# Reading a minibinder interface, swap by swap

The target is a dinitrogenase iron-molybdenum cofactor biosynthesis domain-containing protein from Methanobacteriales: MKIAVASTDGKVIDLHFGDANRFLIFELEDGEGKFQEMREKTSIPLNNHQERWVASIDLINDCKAVLCNKIGDEPTIELRKLGIKPIQLDCDVKDAIEECSKHLLN

The starting minibinder has 84 residues: SIVTAFKRQARRYKRRAIRTGDENLRVLVVRQFVLIEKLRKAIESGRATREQIQQLIRDIAAKIREILQEIRENRARRRAAGLQ

The two are predicted to dock like this:
Amino acid sequence: MKIAVASTDGKVIDLHFGDANRFLIFELEDGEGKFQEMREKTSIPLNNHQERWVASIDLINDCKAVLCNKIGDEPTIELRKLGIKPIQLDCDVKDAIEECSKHLLN
Amino acid sequence: SIVTAFKRQARRYKRRAIRTGDENLRVLVVRQFVLIEKLRKAIESGRATREQIQQLIRDIAAKIREILQEIRENRARRRAAGLQ
């Protein structure tokens, strides 16, 4: 199971879903999470609110969940239509991945 | 301990989420476990103030209220859809 994380430095979940320019991708299996890759948006400036969160969705559309500090109602609805669970968290990435591996998979 | 009690309660909500297929509840349960882990760390570190611990307990209680509201809303949605 792939999980996307919106984090500036990989330590704390600190980014709004639409404003994140990159996502850390973790593979969860057997109660553990392993960092897989970092995915980044293009360098094109996005001034439109919808364009920003659409780009975020496109970047992580193969994930089963996305962990972020904040997320708006519109992207939340669209993620759920795609089978992607948006999880709003304010904690360390390590703790978030650990709790997801324990309680989201099983 | 209070942490053990909160974990036991959160596990009951998790089992309900699985049994009913309530995905919104499943997300709330993960957020609840994260809060409980923050509380455990604060207590065990010995460095958290009484006020910090009390705030974490209030946050956990507030999340429980959100969970109970989701359970009520999901029950209503299932009833409207003809599900048990």

The site spans a target strand (Lys85 to Gln88), the following loop (Leu89 to Cys91), and a helix carrying Asp95, Glu99 and His103, with Leu104 and Leu105 just beyond. The binder lays its second helix across this surface, while its first helix reaches the target's Lys102 and His103.

All structures and binding effects described here are computed, not measured. Each candidate is built on the running best and compared with it.

## 1. Position 26

Q: What happens when we change arginine 26 to aspartate in the binder's second helix?

A: Predicted affinity increases, and the swap is kept. Arginine hydrogen-bonds to the target backbone at His103, Leu104 and Asn106. Aspartate instead bonds to the backbone of Leu105 and takes over the salt bridge to target Lys85 from the binder's Glu23. Binder Ile18 also settles against target Leu105. A short acid seems to suit this spot beside a lysine.

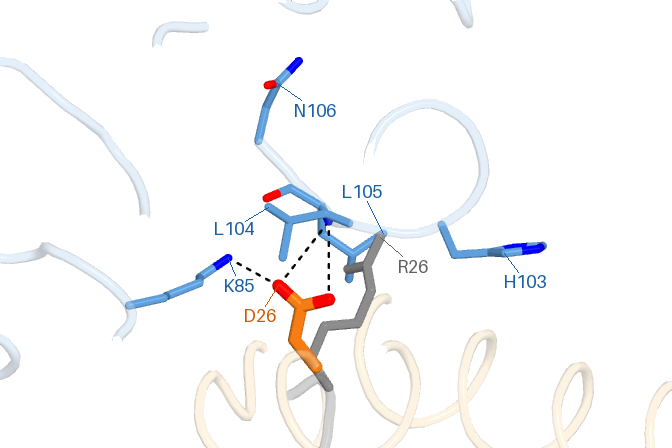
Arginine 26 (gray) to aspartate (orange), with target Lys85 and His103 to Asn106 in blue. In every panel, a dashed line is a polar contact in that particular model; the discussion ignores those that don't recur across predictions.

## 2. Position 34

Q: How does valine 34 to threonine fare, farther along that helix?

A: Predicted affinity decreases sharply. Valine sits against the target's Leu89, Cys91 and Glu99, whereas the variant has no reliable modelled placement. Threonine is similar in size, so the likely cost is putting a hydroxyl into a largely nonpolar contact.

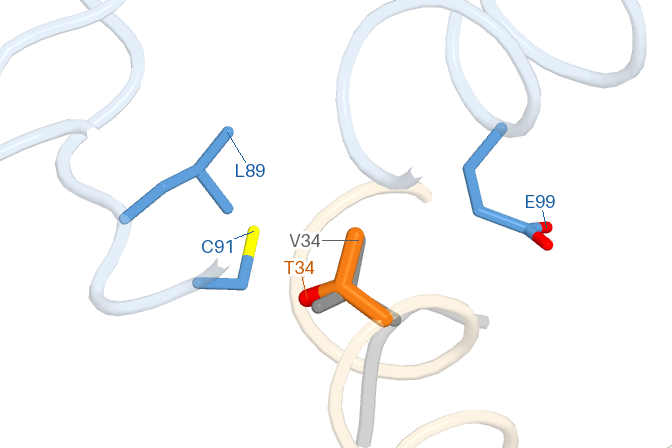
Valine 34 to threonine, beside target Leu89, Cys91 and Glu99.

## 3. Positions 18 and 33

Q: Suppose we make one swap in each helix, isoleucine 18 to methionine and phenylalanine 33 to asparagine?

A: The pair is predicted to be very damaging. The original side chains rest on target Leu105 and His103, respectively. With both replaced, no dependable complex emerges, and this candidate cannot separate their effects.

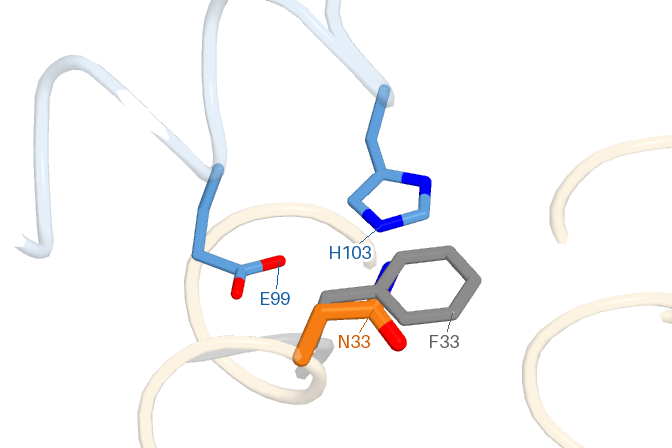
Phenylalanine 33 to asparagine, near target Glu99 and His103.

## 4. Positions 26 and 27

Q: What about aspartate 26 to glutamate together with valine 27 to glutamate?

A: Predicted affinity decreases greatly. In the running best, Asp26 pairs with target Lys85, while Val27 lies against that lysine and Ile87. The variant's placement is uncertain; either the longer acid or the new charge could disturb this patch.

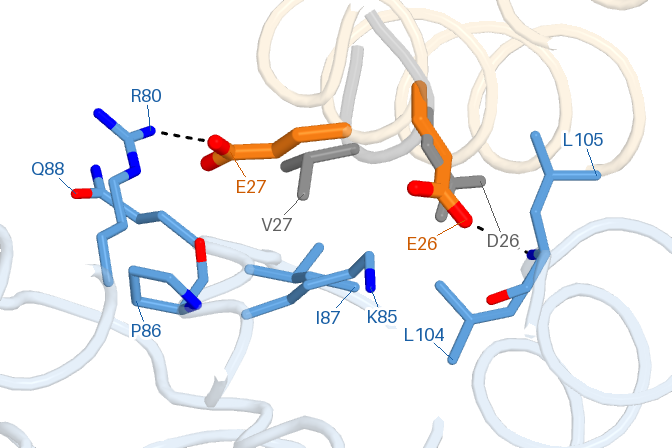
Aspartate 26 and valine 27 each to glutamate, with target Arg80, Lys85, Ile87 and Leu105.

## 5. Position 33

Q: What does phenylalanine 33 to asparagine do alone?

A: It is predicted to be severely damaging, even with the binder's Ile18 intact. No convincing bound arrangement remains. A small amide probably cannot replace the broad face that phenylalanine offers target His103.

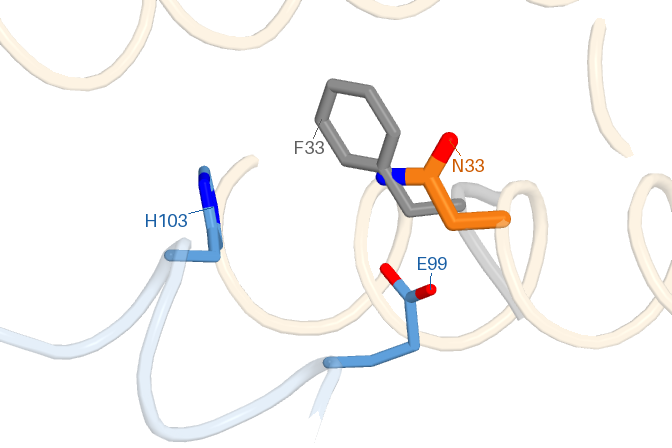
Phenylalanine 33 to asparagine as a single swap, beside target Glu99 and His103.

## 6. Positions 11 and 31

Q: What follows from arginine 11 to tyrosine in the first helix, plus arginine 31 to glutamine in the second?

A: Predicted affinity increases substantially, and both swaps join the running best. Binder Arg11 has no lasting partner, but tyrosine leans on target His103. Glutamine keeps arginine's hydrogen bond to the target's Gln88 backbone and its contact with Leu89, while giving up packing on Ile87 and Gln88. The added ring may help, though neither swap can be credited separately.

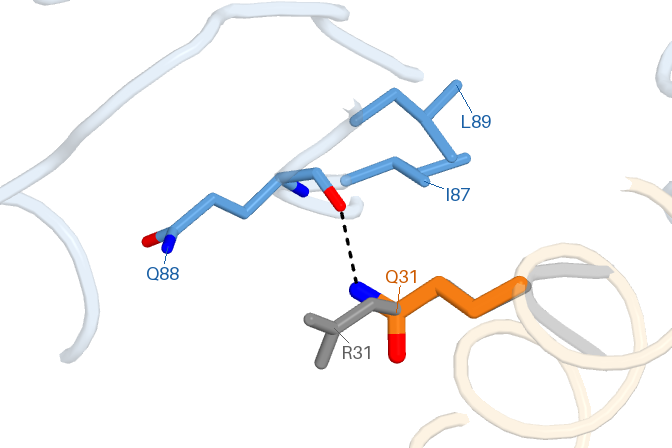
Arginine 31 to glutamine, along target Ile87, Gln88 and Leu89.

## 7. Position 33

Q: Does adding a hydroxyl, phenylalanine 33 to tyrosine, matter?

A: Yes, predicted affinity decreases. The ring still meets target His103, but the binder's Tyr11 no longer does. The hydroxyl may upset how the two rings share the histidine.

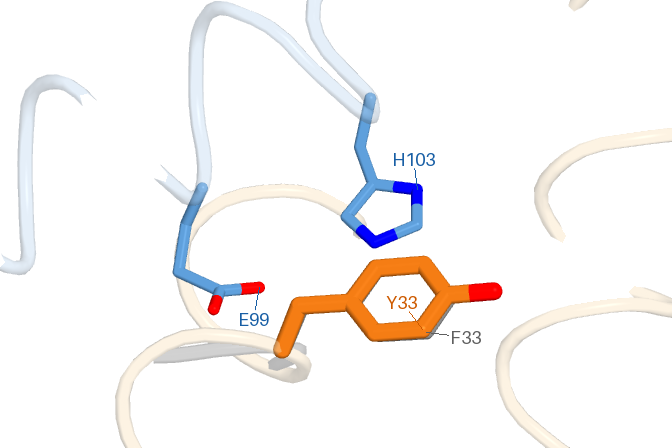
Phenylalanine 33 to tyrosine, with target Glu99 and His103.

## 8. Position 27

Q: How does valine 27 to glutamate behave by itself?

A: The swap is predicted to be highly damaging. Glutamate still touches target Lys85 and Ile87 and gains a salt bridge to Arg80. However, binder Glu23 and Asp26 stop packing against Lys85, although Glu23 regains its salt bridge there. The new charge pairs probably fail to repay the cost of partly burying a carboxylate.

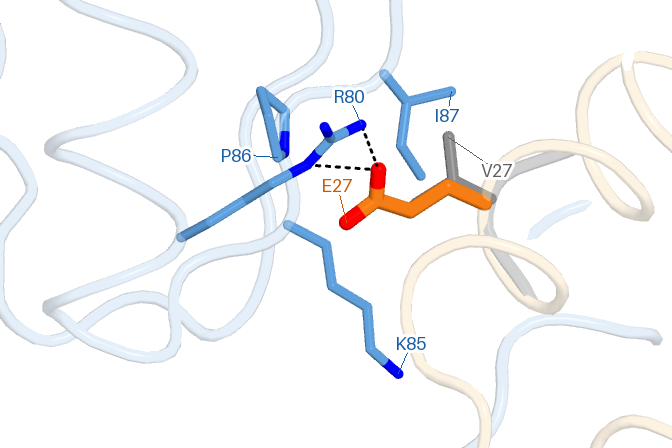
Valine 27 to glutamate, among target Arg80, Lys85, Pro86 and Ile87.

## 9. Position 26

Q: And aspartate 26 to glutamate by itself?

A: This is predicted to be tolerated, with essentially no change, so the running best keeps aspartate. Glutamate preserves the salt bridge to target Lys85 and the hydrogen bond to the Leu105 backbone. That points to position 27 as the likely trouble in candidate 4.

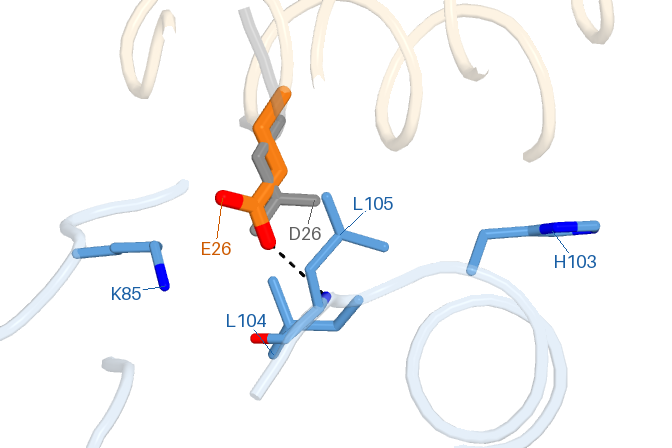
Aspartate 26 to glutamate, with target Lys85 and His103 to Leu105.

## 10. Position 14

Q: In the first helix, what comes of lysine 14 to glycine?

A: Predicted affinity decreases steeply. Lysine lies against target His103 and hydrogen-bonds to it and to the Lys102 backbone. Glycine has no side chain for these jobs and may also loosen the helix; this candidate cannot be placed with confidence.

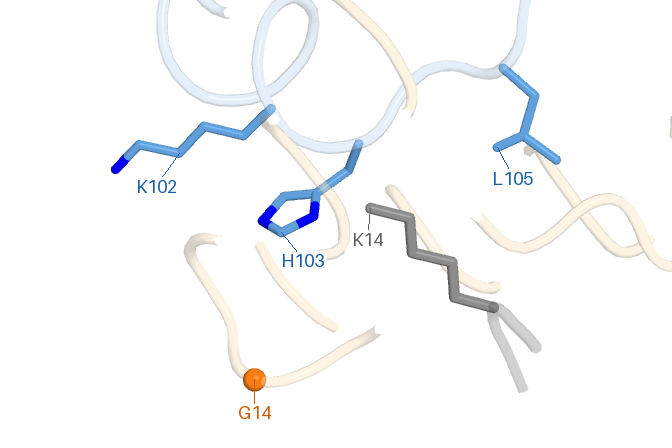
Lysine 14 to glycine, overlaid on the earlier pose near target Lys102, His103 and Leu105.

## 11. Position 24

Q: Early in the second helix, what is the effect of asparagine 24 to isoleucine?

A: The swap is predicted to be advantageous and is carried forward. Asparagine hydrogen-bonds to target Arg80, whereas isoleucine packs against it. Arginine has a hydrocarbon stretch as well as a charged tip, and covering it may be worth more than a hydrogen bond that water can also supply.

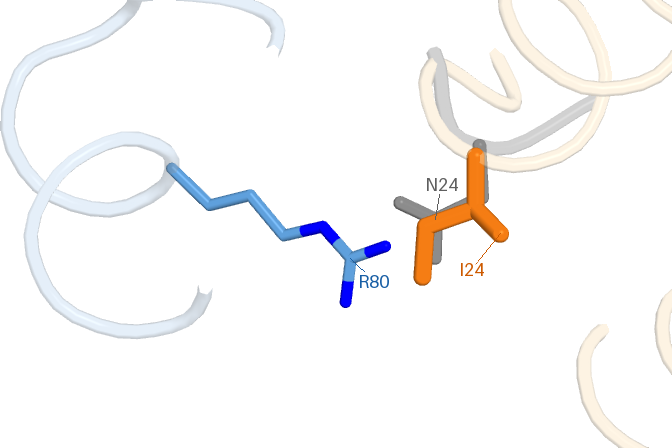
Asparagine 24 to isoleucine, next to target Arg80.

## 12. Position 30

Q: What if we add one carbon mid-interface, changing valine 30 to isoleucine?

A: A large decrease in predicted affinity follows. Isoleucine retains valine's contacts with target His103 and Leu104 and also reaches Ile87 and Cys100. The contacts alone do not explain the loss, though crowding is possible.

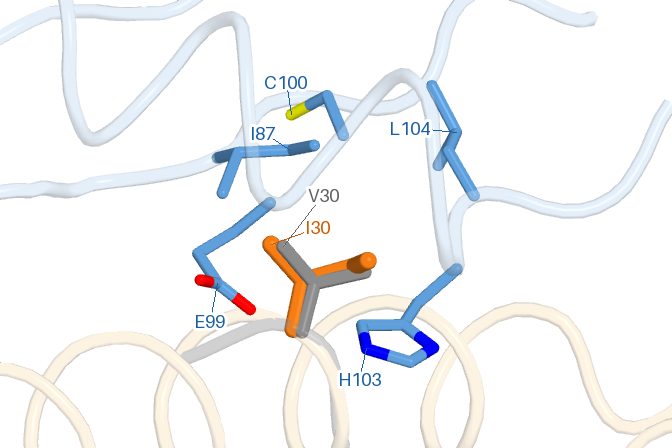
Valine 30 to isoleucine, amid target Ile87, Cys100, His103 and Leu104.

## 13. Position 33

Q: With Ile24 now in the binder, how does phenylalanine 33 to tyrosine fare?

A: Here it is predicted to be strongly damaging. The binder shifts, and the new tyrosine finds no stable partner. Binder Tyr11 and Lys14 lose their packing on target His103, as does binder Glu23 on target Lys85. The hydroxyl appears to unsettle much more than its own position.

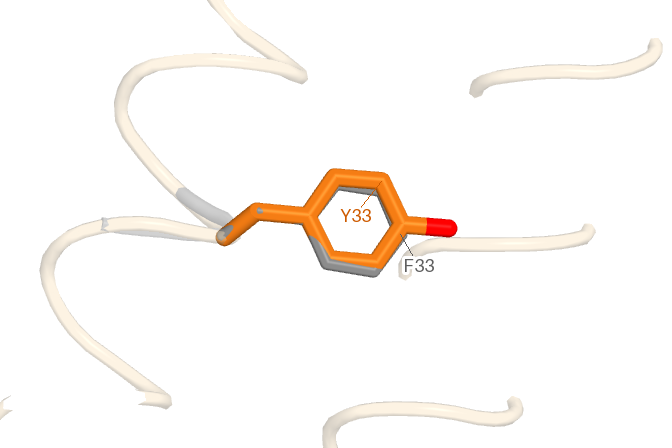
Phenylalanine 33 to tyrosine, with the old binder overlaid on the new pose.

## 14. Positions 11 and 33

Q: Where do tyrosine 11 to threonine and phenylalanine 33 to leucine take us?

A: Predicted affinity decreases markedly. Both rings touch target His103; of their replacements, only leucine does. Binder Lys14 also loses its bond to the target's Lys102 backbone, and binder Asp26 its packing on target Lys85. Thinner cover around the histidine is a plausible cause, but each swap's share is unknown.

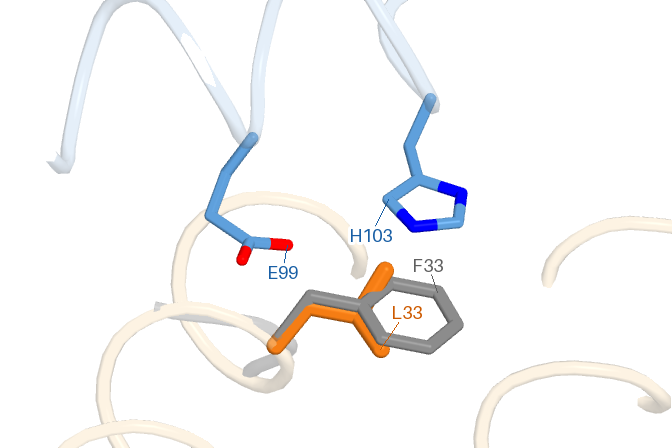
Phenylalanine 33 to leucine, near target Glu99 and His103.

## 15. Position 23

Q: What does a charge reversal, glutamate 23 to arginine, bring?

A: It is predicted to be very damaging. Glutamate rests against target Lys85, and with arginine there the binder finds no trustworthy position. Repulsion between positive side chains is a reasonable reading.

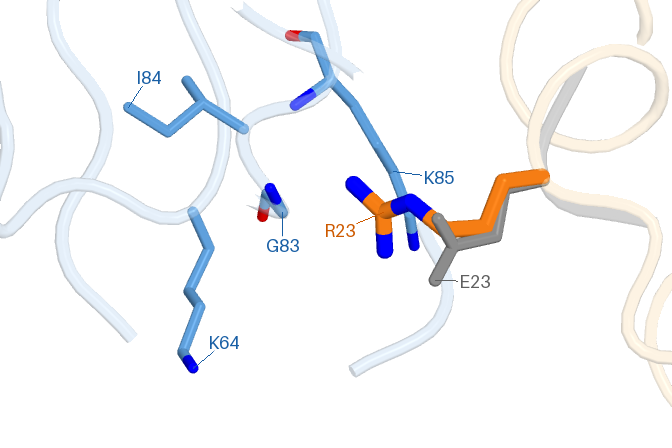
Glutamate 23 to arginine, overlaid on the earlier pose near target Lys64 and Lys85.

## 16. Positions 27 and 37

Q: How about valine 27 to isoleucine with glutamate 37 to arginine?

A: Predicted affinity is about unchanged, and neither swap is kept. Isoleucine adds target Pro86 to valine's contacts. Arginine replaces an acid close to target Glu99 and forms salt bridges with Asp95, Glu98 and Glu99, but approaches the positive Lys102. Gains and costs may cancel, or both swaps may matter little.

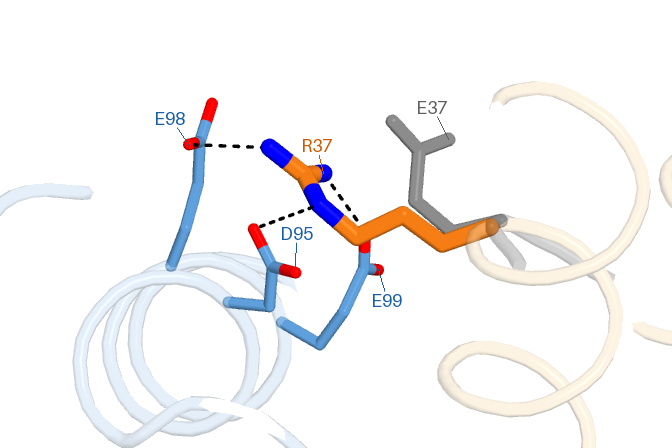
Glutamate 37 to arginine, facing target Asp95, Glu98 and Glu99.

## What the target asks of a binder

Candidate 11 is the overall best, with predicted affinity far above the start. It carries Tyr11, Ile24, Asp26 and Gln31: SIVTAFKRQAYRYKRRAIRTGDEILDVLVVQQFVLIEKLRKAIESGRATREQIQQLIRDIAAKIREILQEIRENRARRRAAGLQ

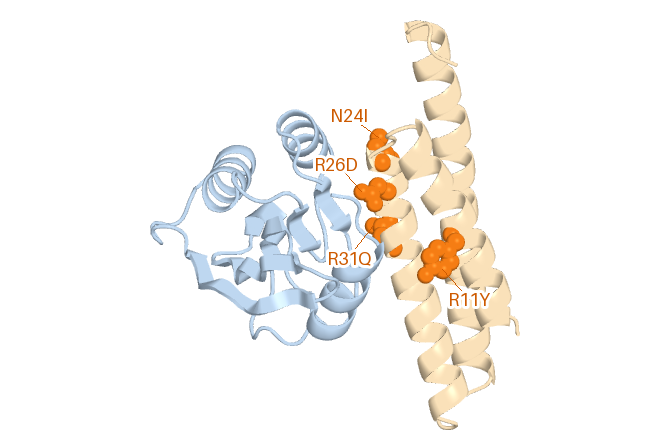
The final complex, with the target pale blue, the binder pale orange and side chains that differ from the start as orange spheres.

The predictions favor surrounding target His103 with the binder's Tyr11, Lys14, Val30 and Phe33. Around target Lys85, they favor glutamate at binder position 23 and either acid at 26. Nonpolar binder residues extend the interface: Ile18 on target Leu105, Ile24 on Arg80, Val27 on Ile87, and Val34 on Leu89 and Cys91. The binder's Gln31 and Lys38 hydrogen-bond to the target backbone, and its Lys41 pairs with target Asp95, although no candidate isolates their worth.

In the binder, the predictions argue against glycine at 14, arginine at 23, an acid at 27, extra bulk at 30, and polar groups at 33 or 34. They favor side chains matched in size and polarity to their surroundings, even over alternatives that touch more of the target.